Engineer: The target is a JAB domain-containing protein from a Candidatus Rokubacteria bacterium.

Its sequence is MILTAEEISAIREHAEADYPRECCGVVLTNGVERRLMRFRNSQDEMHRRDPAKFPRDATRAYYVDGADQRKMYDLMDKGFELSVIYHSHPDTDAYFSPTDKDQAAPPPTREPVWPGITYVVLSVRKGCAAECAAFRWADATGDFVEVHRAPAGGSGRV

The starting nanobody, numbered sequentially along the chain, is QVQLQESGGGLVQPGGSLRLSCAASGSISGAIYVGWYRQDPGKGRELVALITRSGRLIYAGSVKGRFTISRDNAKNTVYLEMSSLKPEDTAVYYCNALLKININPHDDFWGQGTQVTVSS

Folding the sequences together gives this model.
Amino acid sequence: MILTAEEISAIREHAEADYPRECCGVVLTNGVERRLMRFRNSQDEMHRRDPAKFPRDATRAYYVDGADQRKMYDLMDKGFELSVIYHSHPDTDAYFSPTDKDQAAPPPTREPVWPGITYVVLSVRKGCAAECAAFRWADATGDFVEVHRAPAGGSGRV
Amino acid sequence: QVQLQESGGGLVQPGGSLRLSCAASGSISGAIYVGWYRQDPGKGRELVALITRSGRLIYAGSVKGRFTISRDNAKNTVYLEMSSLKPEDTAVYYCNALLKININPHDDFWGQGTQVTVSS
Repeated sequence: MILTAEEISAIREHAEADYPRECCGVVLTNGVERRLMRFRNSQDEMHRRDPAKFPRDATRAYYVDGADQRKMYDLMDKGFELSVIYHSHPDTDAYFSPTDKDQAAPPPTREPVWPGITYVVLSVRKGCAAECAAFRWADATGDFVEVHRAPAGGSGRV
Repeated sequence: QVQLQESGGGLVQPGGSLRLSCAASGSISGAIYVGWYRQDPGKGRELVALITRSGRLIYAGSVKGRFTISRDNAKNTVYLEMSSLKPEDTAVYYCNALLKININPHDDFWGQGTQVTVSS
């Protein structure tokens, strides 16, 4: 199980609410509890502050500020582990782009930042949540592979 | 915010040795990679050596067998032991780190650089 039905529903709502901006967030678990954290996308602020370093606005990228990341790490200090990182693709497909791969396993080493987690990409078209897809690192191929895909309007667990 | 400070550069004769140190102001134990790049004036930075999170060592072909990278996590320090130095090793050497604790990979860190000059 990657996401519960309740988590998928909440993530779809998040993606629609943030459209046309990318949404982003995480699911943490300690084996007993699951915690969904929906982050604010601060990419527009980064783009305005330093457009040379951050050439994309929030419609094509996301940025999680330090305060939100600290909240996530505070839960990790209490025994929670990262299970899912999700983000949305406004008006494009649910695929794991070269940019997504570079964030998840950065060059030059190409080692996964978060070994064993699942990345979920949700497509949002014209303000409506559409298909989503899940991706994991495959040691055998040295690349990310799609492990699940749900069509638009799917409400079951993933 | 992690700050990186290089030291140990200087002037050395061909065939000589130097040890570069990079002191980090915070923990680097969870870093995705730490290591060294170098730059000639007017050129881009080129990879010299990196240590990955898994402990793999990556060297540029031009320095393999002559340079050794290591780290001391207790001291938050990365080292570059350089031996059999050649004039073409003359460059500014930069410490670089990418830290795991940031979901945003744009937060790699760079030092200010230390000059290494190899000449007779």

Analyst: Every structure and every change in binding here comes from computation, not measurement.

Engineer: What happens with Ser54→Gly, in the binder's CDR2?

Analyst: It is predicted to bind worse. Serine hydrogen-bonds to the target's Glu111 through both its backbone and its side chain. With glycine, the complex cannot be modelled reliably. Removing the hydroxyl and making the loop more flexible may both contribute, and Ser54 stays.

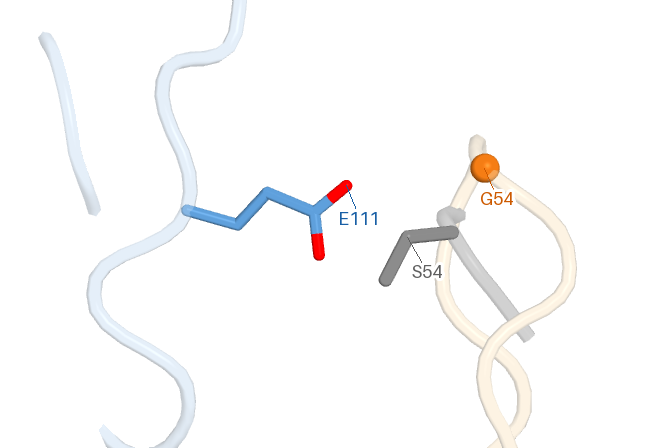
Ser54→Gly beside target Glu111, with the old side chain in gray, the new in orange and target residues in blue. Only one of the repeated predictions is pictured each time, with dashes for its possible hydrogen bonds; the text counts only contacts that most of the models share.

Engineer: How about Ile32→Phe, in CDR1?

Analyst: Predicted binding is about the same. Isoleucine rests against the target's Val113, while the larger ring also reaches Pro106, Glu111 and Pro112, and binder Ile103 picks up target Val26. However, the binder's Thr52 and Ser54 lose side-chain hydrogen bonds to Glu111, and its Ile58 leaves target Thr109. The gains and losses seem to cancel, so isoleucine remains.

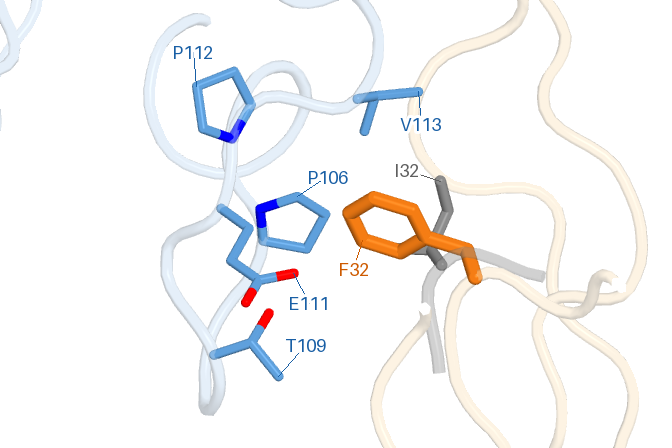
Ile32→Phe with target Pro106, Thr109, Glu111, Pro112 and Val113.

Engineer: And a smaller side chain there, Ile32→Val?

Analyst: The calculation is essentially indifferent. Valine is branched and hydrophobic like isoleucine, and it still meets the target's Val113, so the extra carbon appears dispensable. The working design is still the starting sequence.

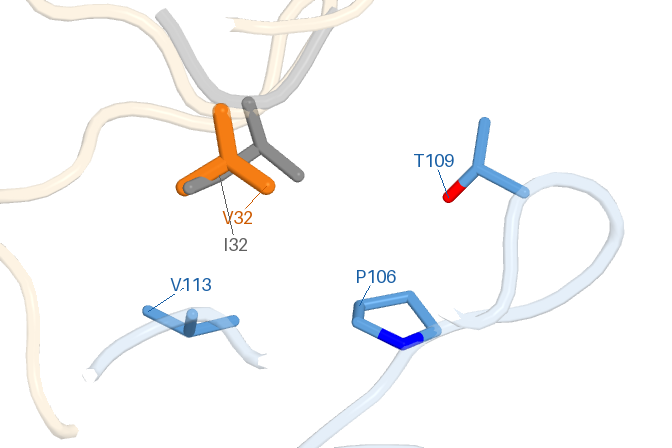
Ile32→Val with target Pro106, Thr109 and Val113.

Engineer: What does Tyr33→Gly do, next door in CDR1?

Analyst: This substitution is predicted to destabilize the complex. The tyrosine lies against the target's Thr109, and without it no dependable binding arrangement emerges. Glycine has no side chain to cover that surface, which is a plausible cause. Tyr33 is retained.

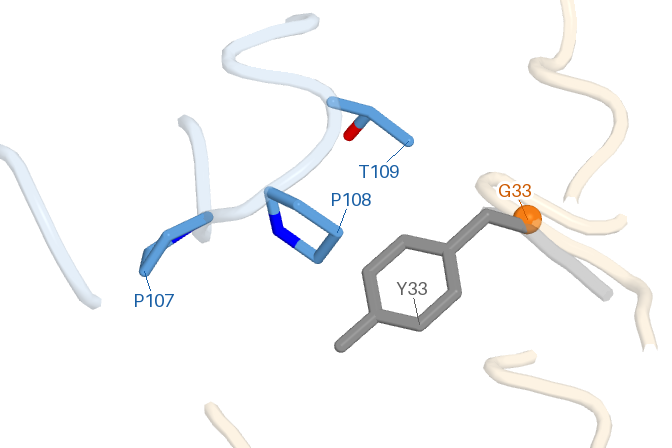
Tyr33→Gly with target Pro107, Pro108 and Thr109.

Engineer: In CDR3, what about Asp107→Glu?

Analyst: The calculation favors it. Aspartate only grazes the target's Tyr63, whereas glutamate lies against the target's Lys53 and forms a salt bridge with it. Both side chains are negative, so the gain probably comes from reach: one more methylene brings the carboxylate to the lysine. Glu107 enters the working design.

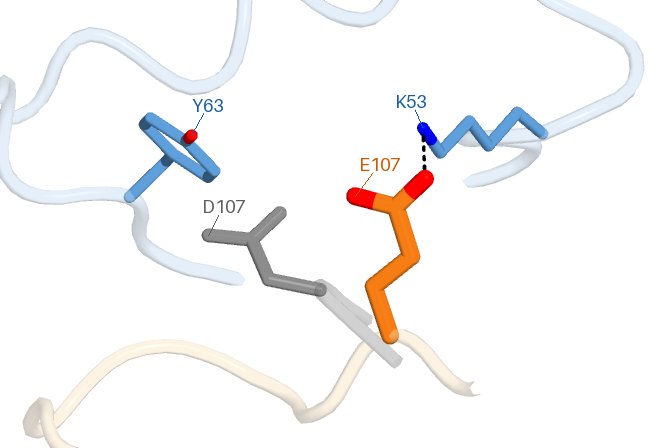
Asp107→Glu with target Lys53 and Tyr63.

Engineer: On that background, how does Arg56→Tyr fare in CDR2?

Analyst: It is disfavored by the calculation. In the working design, the arginine forms a salt bridge with the target's Glu111 and a hydrogen bond to the backbone of Thr109. Tyrosine makes no lasting contact, and the binder's Thr52 and Ile58 lose their packing against Glu111 and Thr109, respectively. A neutral, rigid ring seems a poor substitute beside this acidic loop residue, so arginine stays.

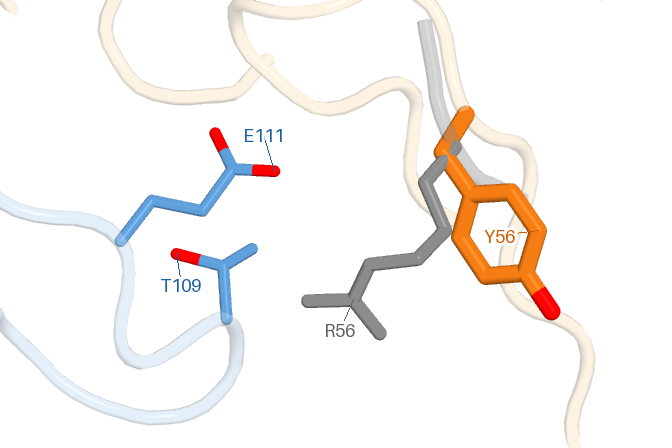
Arg56→Tyr with target Thr109 and Glu111.

Engineer: And Leu50→Ala, also in CDR2?

Analyst: The alanine variant is predicted to bind worse. Leucine sits against the target's Pro108, which alanine is apparently too short to reach. The binder's Leu47 takes up contact with that proline, and its Asn102 gains a hydrogen bond to target Gln69, but these do not make up the difference. Leu50 is kept.

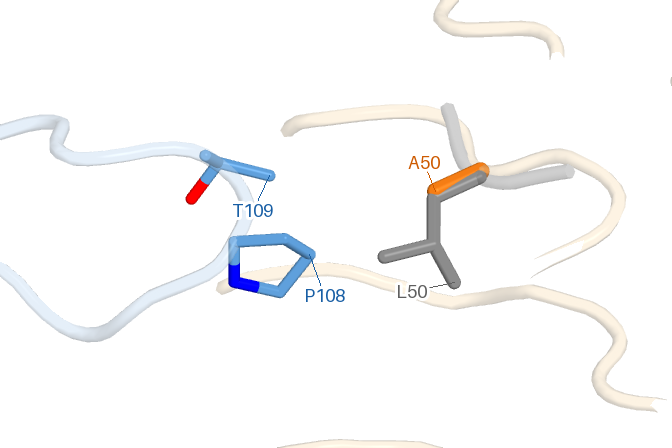
Leu50→Ala with target Pro108 and Thr109.

Engineer: What comes of Leu98→Asn, in CDR3?

Analyst: It is predicted to destabilize the complex severely. Leucine presses against the target's Pro106, and the asparagine variant yields no trustworthy model of the bound state. The two side chains are similar in size, which points to polarity as the problem: an amide gives up favorable interactions with water to sit against a nonpolar proline ring. Leucine stays.

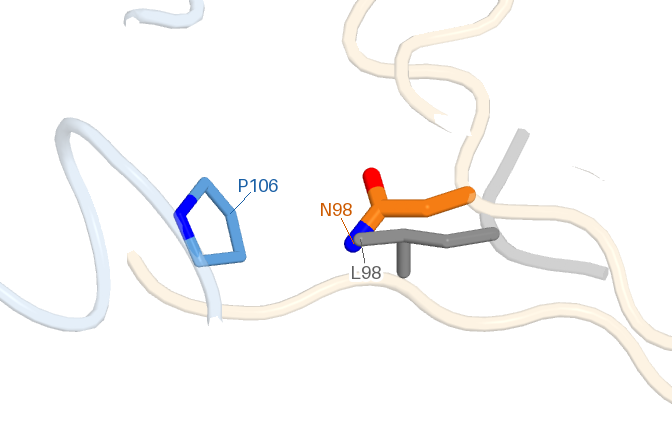
Leu98→Asn with target Pro106.

Engineer: Back in CDR1, what about Tyr33→Ser?

Analyst: The calculation disfavors it. Tyrosine now covers both Pro108 and Thr109 of the target, while serine has no persistent contact, although binder Asn102 gains a hydrogen bond to target Gln69. Taken with the glycine trial, this suggests that the position needs the ring's size and reach, and that a hydroxyl alone is not enough. The working design keeps tyrosine.

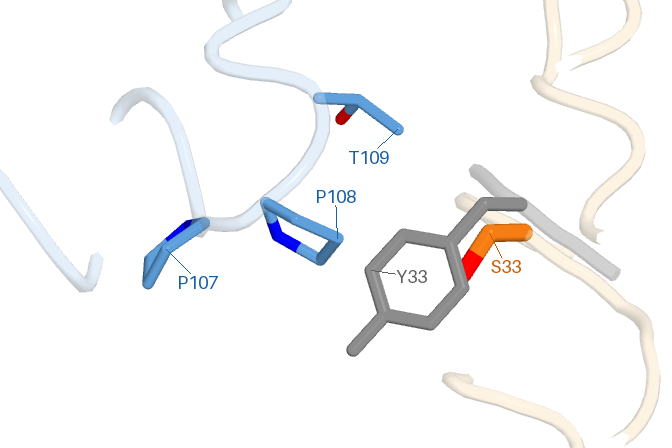
Tyr33→Ser with target Pro107, Pro108 and Thr109.

Engineer: How does Arg56→His compare with the working design?

Analyst: Worse binding is predicted. Histidine just brushes the target's Glu111, keeping neither arginine's salt bridge there nor its hydrogen bond to the Thr109 backbone. It is shorter and mostly uncharged at neutral pH, and either difference could matter. Arg56 remains.

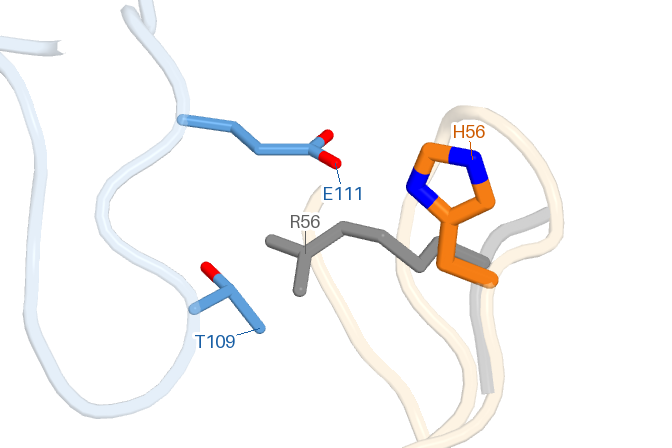
Arg56→His with target Thr109 and Glu111.

Engineer: What about Arg53→Lys, in the binder's CDR2?

Analyst: This one is predicted to bind much better. Arginine donates a hydrogen bond to the backbone of the target's Val113, whereas lysine makes only glancing contact with Glu111. Elsewhere, binder Leu50 gains packing against target Thr109, and binder Ile103 against target Tyr62. The slimmer side chain may let the loops settle differently, but the contacts do not really explain so large a gain. The working design now carries Asp107→Glu + Arg53→Lys.

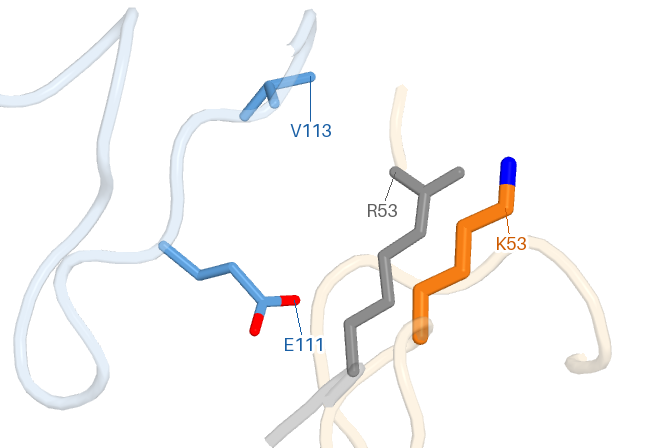
Binder Arg53→Lys with target Glu111 and Val113.

Engineer: With those in place, what does Ile32→Thr do?

Analyst: It is strongly disfavored by the calculation. Isoleucine now touches both Pro106 and Val113 of the target, and with threonine the binder's placement becomes uncertain. Threonine has nearly the shape of valine, which was tolerated on the starting background, but carries a hydroxyl in place of a methyl. That suggests this hydrophobic patch is a poor home for a polar group. Isoleucine stays.

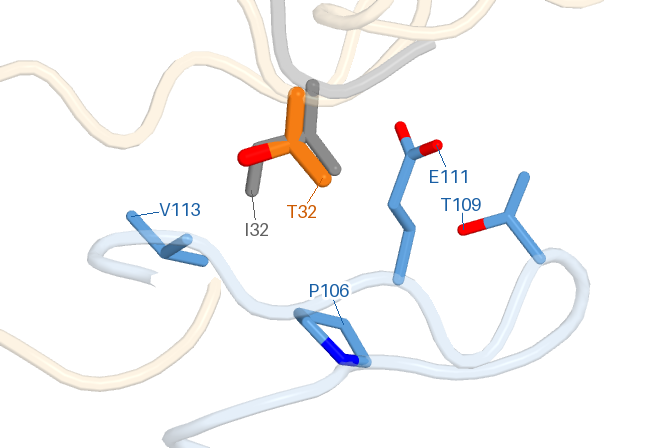
Ile32→Thr with target Pro106, Thr109, Glu111 and Val113.

Engineer: And Pro105→Phe, in CDR3?

Analyst: It is predicted to stabilize the complex. Proline only skims the target's Tyr62, Tyr63 and Gln103. Phenylalanine nestles against the target's Lys53, Phe54 and Tyr63, and its backbone hydrogen-bonds to Gln103. An aromatic ring plausibly suits a site lined by other rings and a lysine's hydrocarbon stem.

The rest of the loop shifts too. Binder Ile101 gains a backbone hydrogen bond to target Gln69. Binder Asn102 trades packing against target Gln69 and Tyr73 for contact with Tyr63 and a hydrogen bond to the Val64 backbone, while binder Lys100 leaves target Trp114. Phe105 joins the working design.

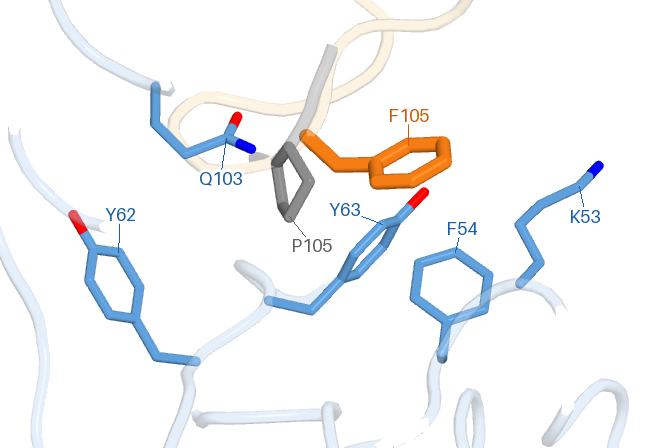
Pro105→Phe with target Lys53, Phe54, Tyr62, Tyr63 and Gln103.

Engineer: How does Ile32→Met do on that background?

Analyst: The prediction is that it binds worse. Methionine keeps the contact with the target's Val113 but gives up Pro106, and binder Leu50 comes off target Thr109. The binder's Lys100 and Ile103 reach target Trp114, and its Asn104 hydrogen-bonds to target Tyr62, without offsetting the loss. Hydrophobicity alone seems insufficient, and a flexible chain may fit less snugly than a branched or aromatic one. Ile32 is retained.

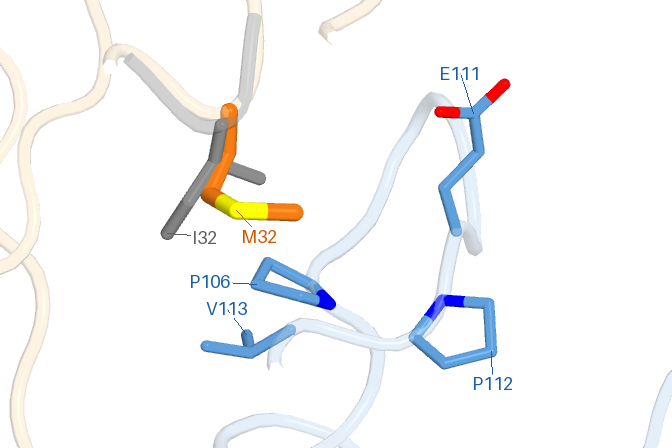
Ile32→Met with target Pro106, Glu111, Pro112 and Val113.

Engineer: What about Arg56→Lys?

Analyst: Predicted binding hardly changes. Lysine preserves the hydrogen bond to the backbone of the target's Thr109 but not the salt bridge with Glu111, and binder Lys100 regains target Trp114. Set beside tyrosine and histidine, this suggests that a long, positively charged hydrogen-bond donor matters more than that particular salt bridge. With no clear gain, arginine stays.

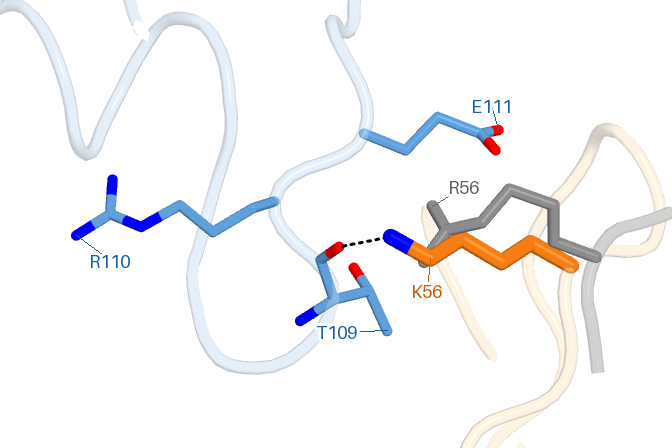
Arg56→Lys with target Thr109, Arg110 and Glu111.

Engineer: And Ile58→Tyr, in CDR2?

Analyst: It is neither favored nor disfavored by the calculation. Tyrosine lies against the target's Thr109 as isoleucine does, and adds a hydrogen bond to its backbone. Meanwhile, binder Arg56 loses its own bond to that backbone, and binder Ser54 loses its backbone bond to target Glu111. The new interaction appears to replace existing ones, so Ile58 is kept.

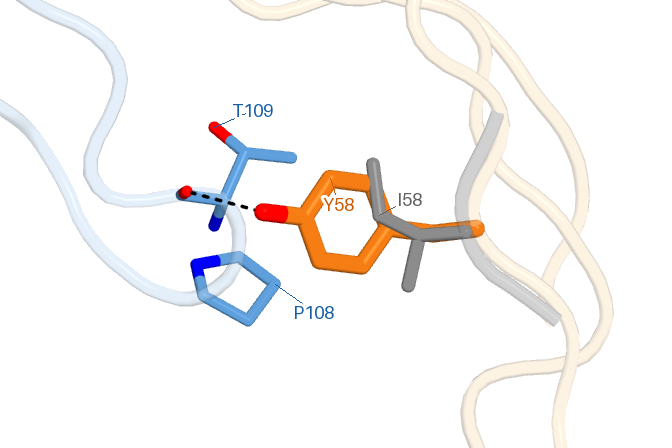
Ile58→Tyr with target Pro108 and Thr109.

Engineer: Which design comes out best overall?

Analyst: The one with Arg53→Lys + Pro105→Phe + Asp107→Glu. It is predicted to bind much better than the starting nanobody, and its interface is modelled with confidence.

Its sequence is QVQLQESGGGLVQPGGSLRLSCAASGSISGAIYVGWYRQDPGKGRELVALITKSGRLIYAGSVKGRFTISRDNAKNTVYLEMSSLKPEDTAVYYCNALLKININFHEDFWGQGTQVTVSS

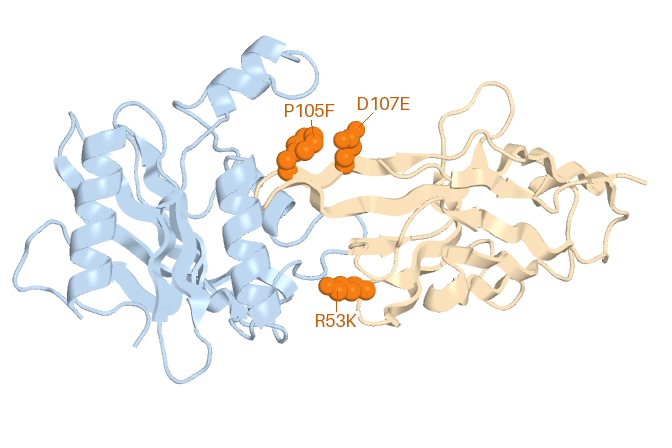
The whole final complex, with the target in pale blue, the binder in pale orange and the side chains that differ from the start as orange spheres.

Engineer: So what does this target want from a binder?

Analyst: The predictions favor nonpolar cover over the target's proline-rich loop from Pro106 to Val113. That means binder Leu98 on Pro106, Leu50 and Tyr33 over Pro108 and Thr109, and a branched or aromatic hydrophobe at position 32 against Val113. Position 58 accepts isoleucine or tyrosine. The same loop's Glu111 and Thr109 backbone take polar partners: binder Thr52 and Ser54, and a long basic side chain at 56. At binder position 53, lysine is favored over arginine, for unclear reasons.

In CDR3, the calculations favor phenylalanine at 105 against the target's Lys53, Phe54 and Tyr63, and glutamate at 107 to reach that lysine. Binder Ile103 also lies against target Val64, Met72 and Ile85, though no trial varies it. The predictions argue against small polar side chains at binder positions 32 and 98, methionine at 32, shrinking 33, 50 or 54, and tyrosine or histidine at 56.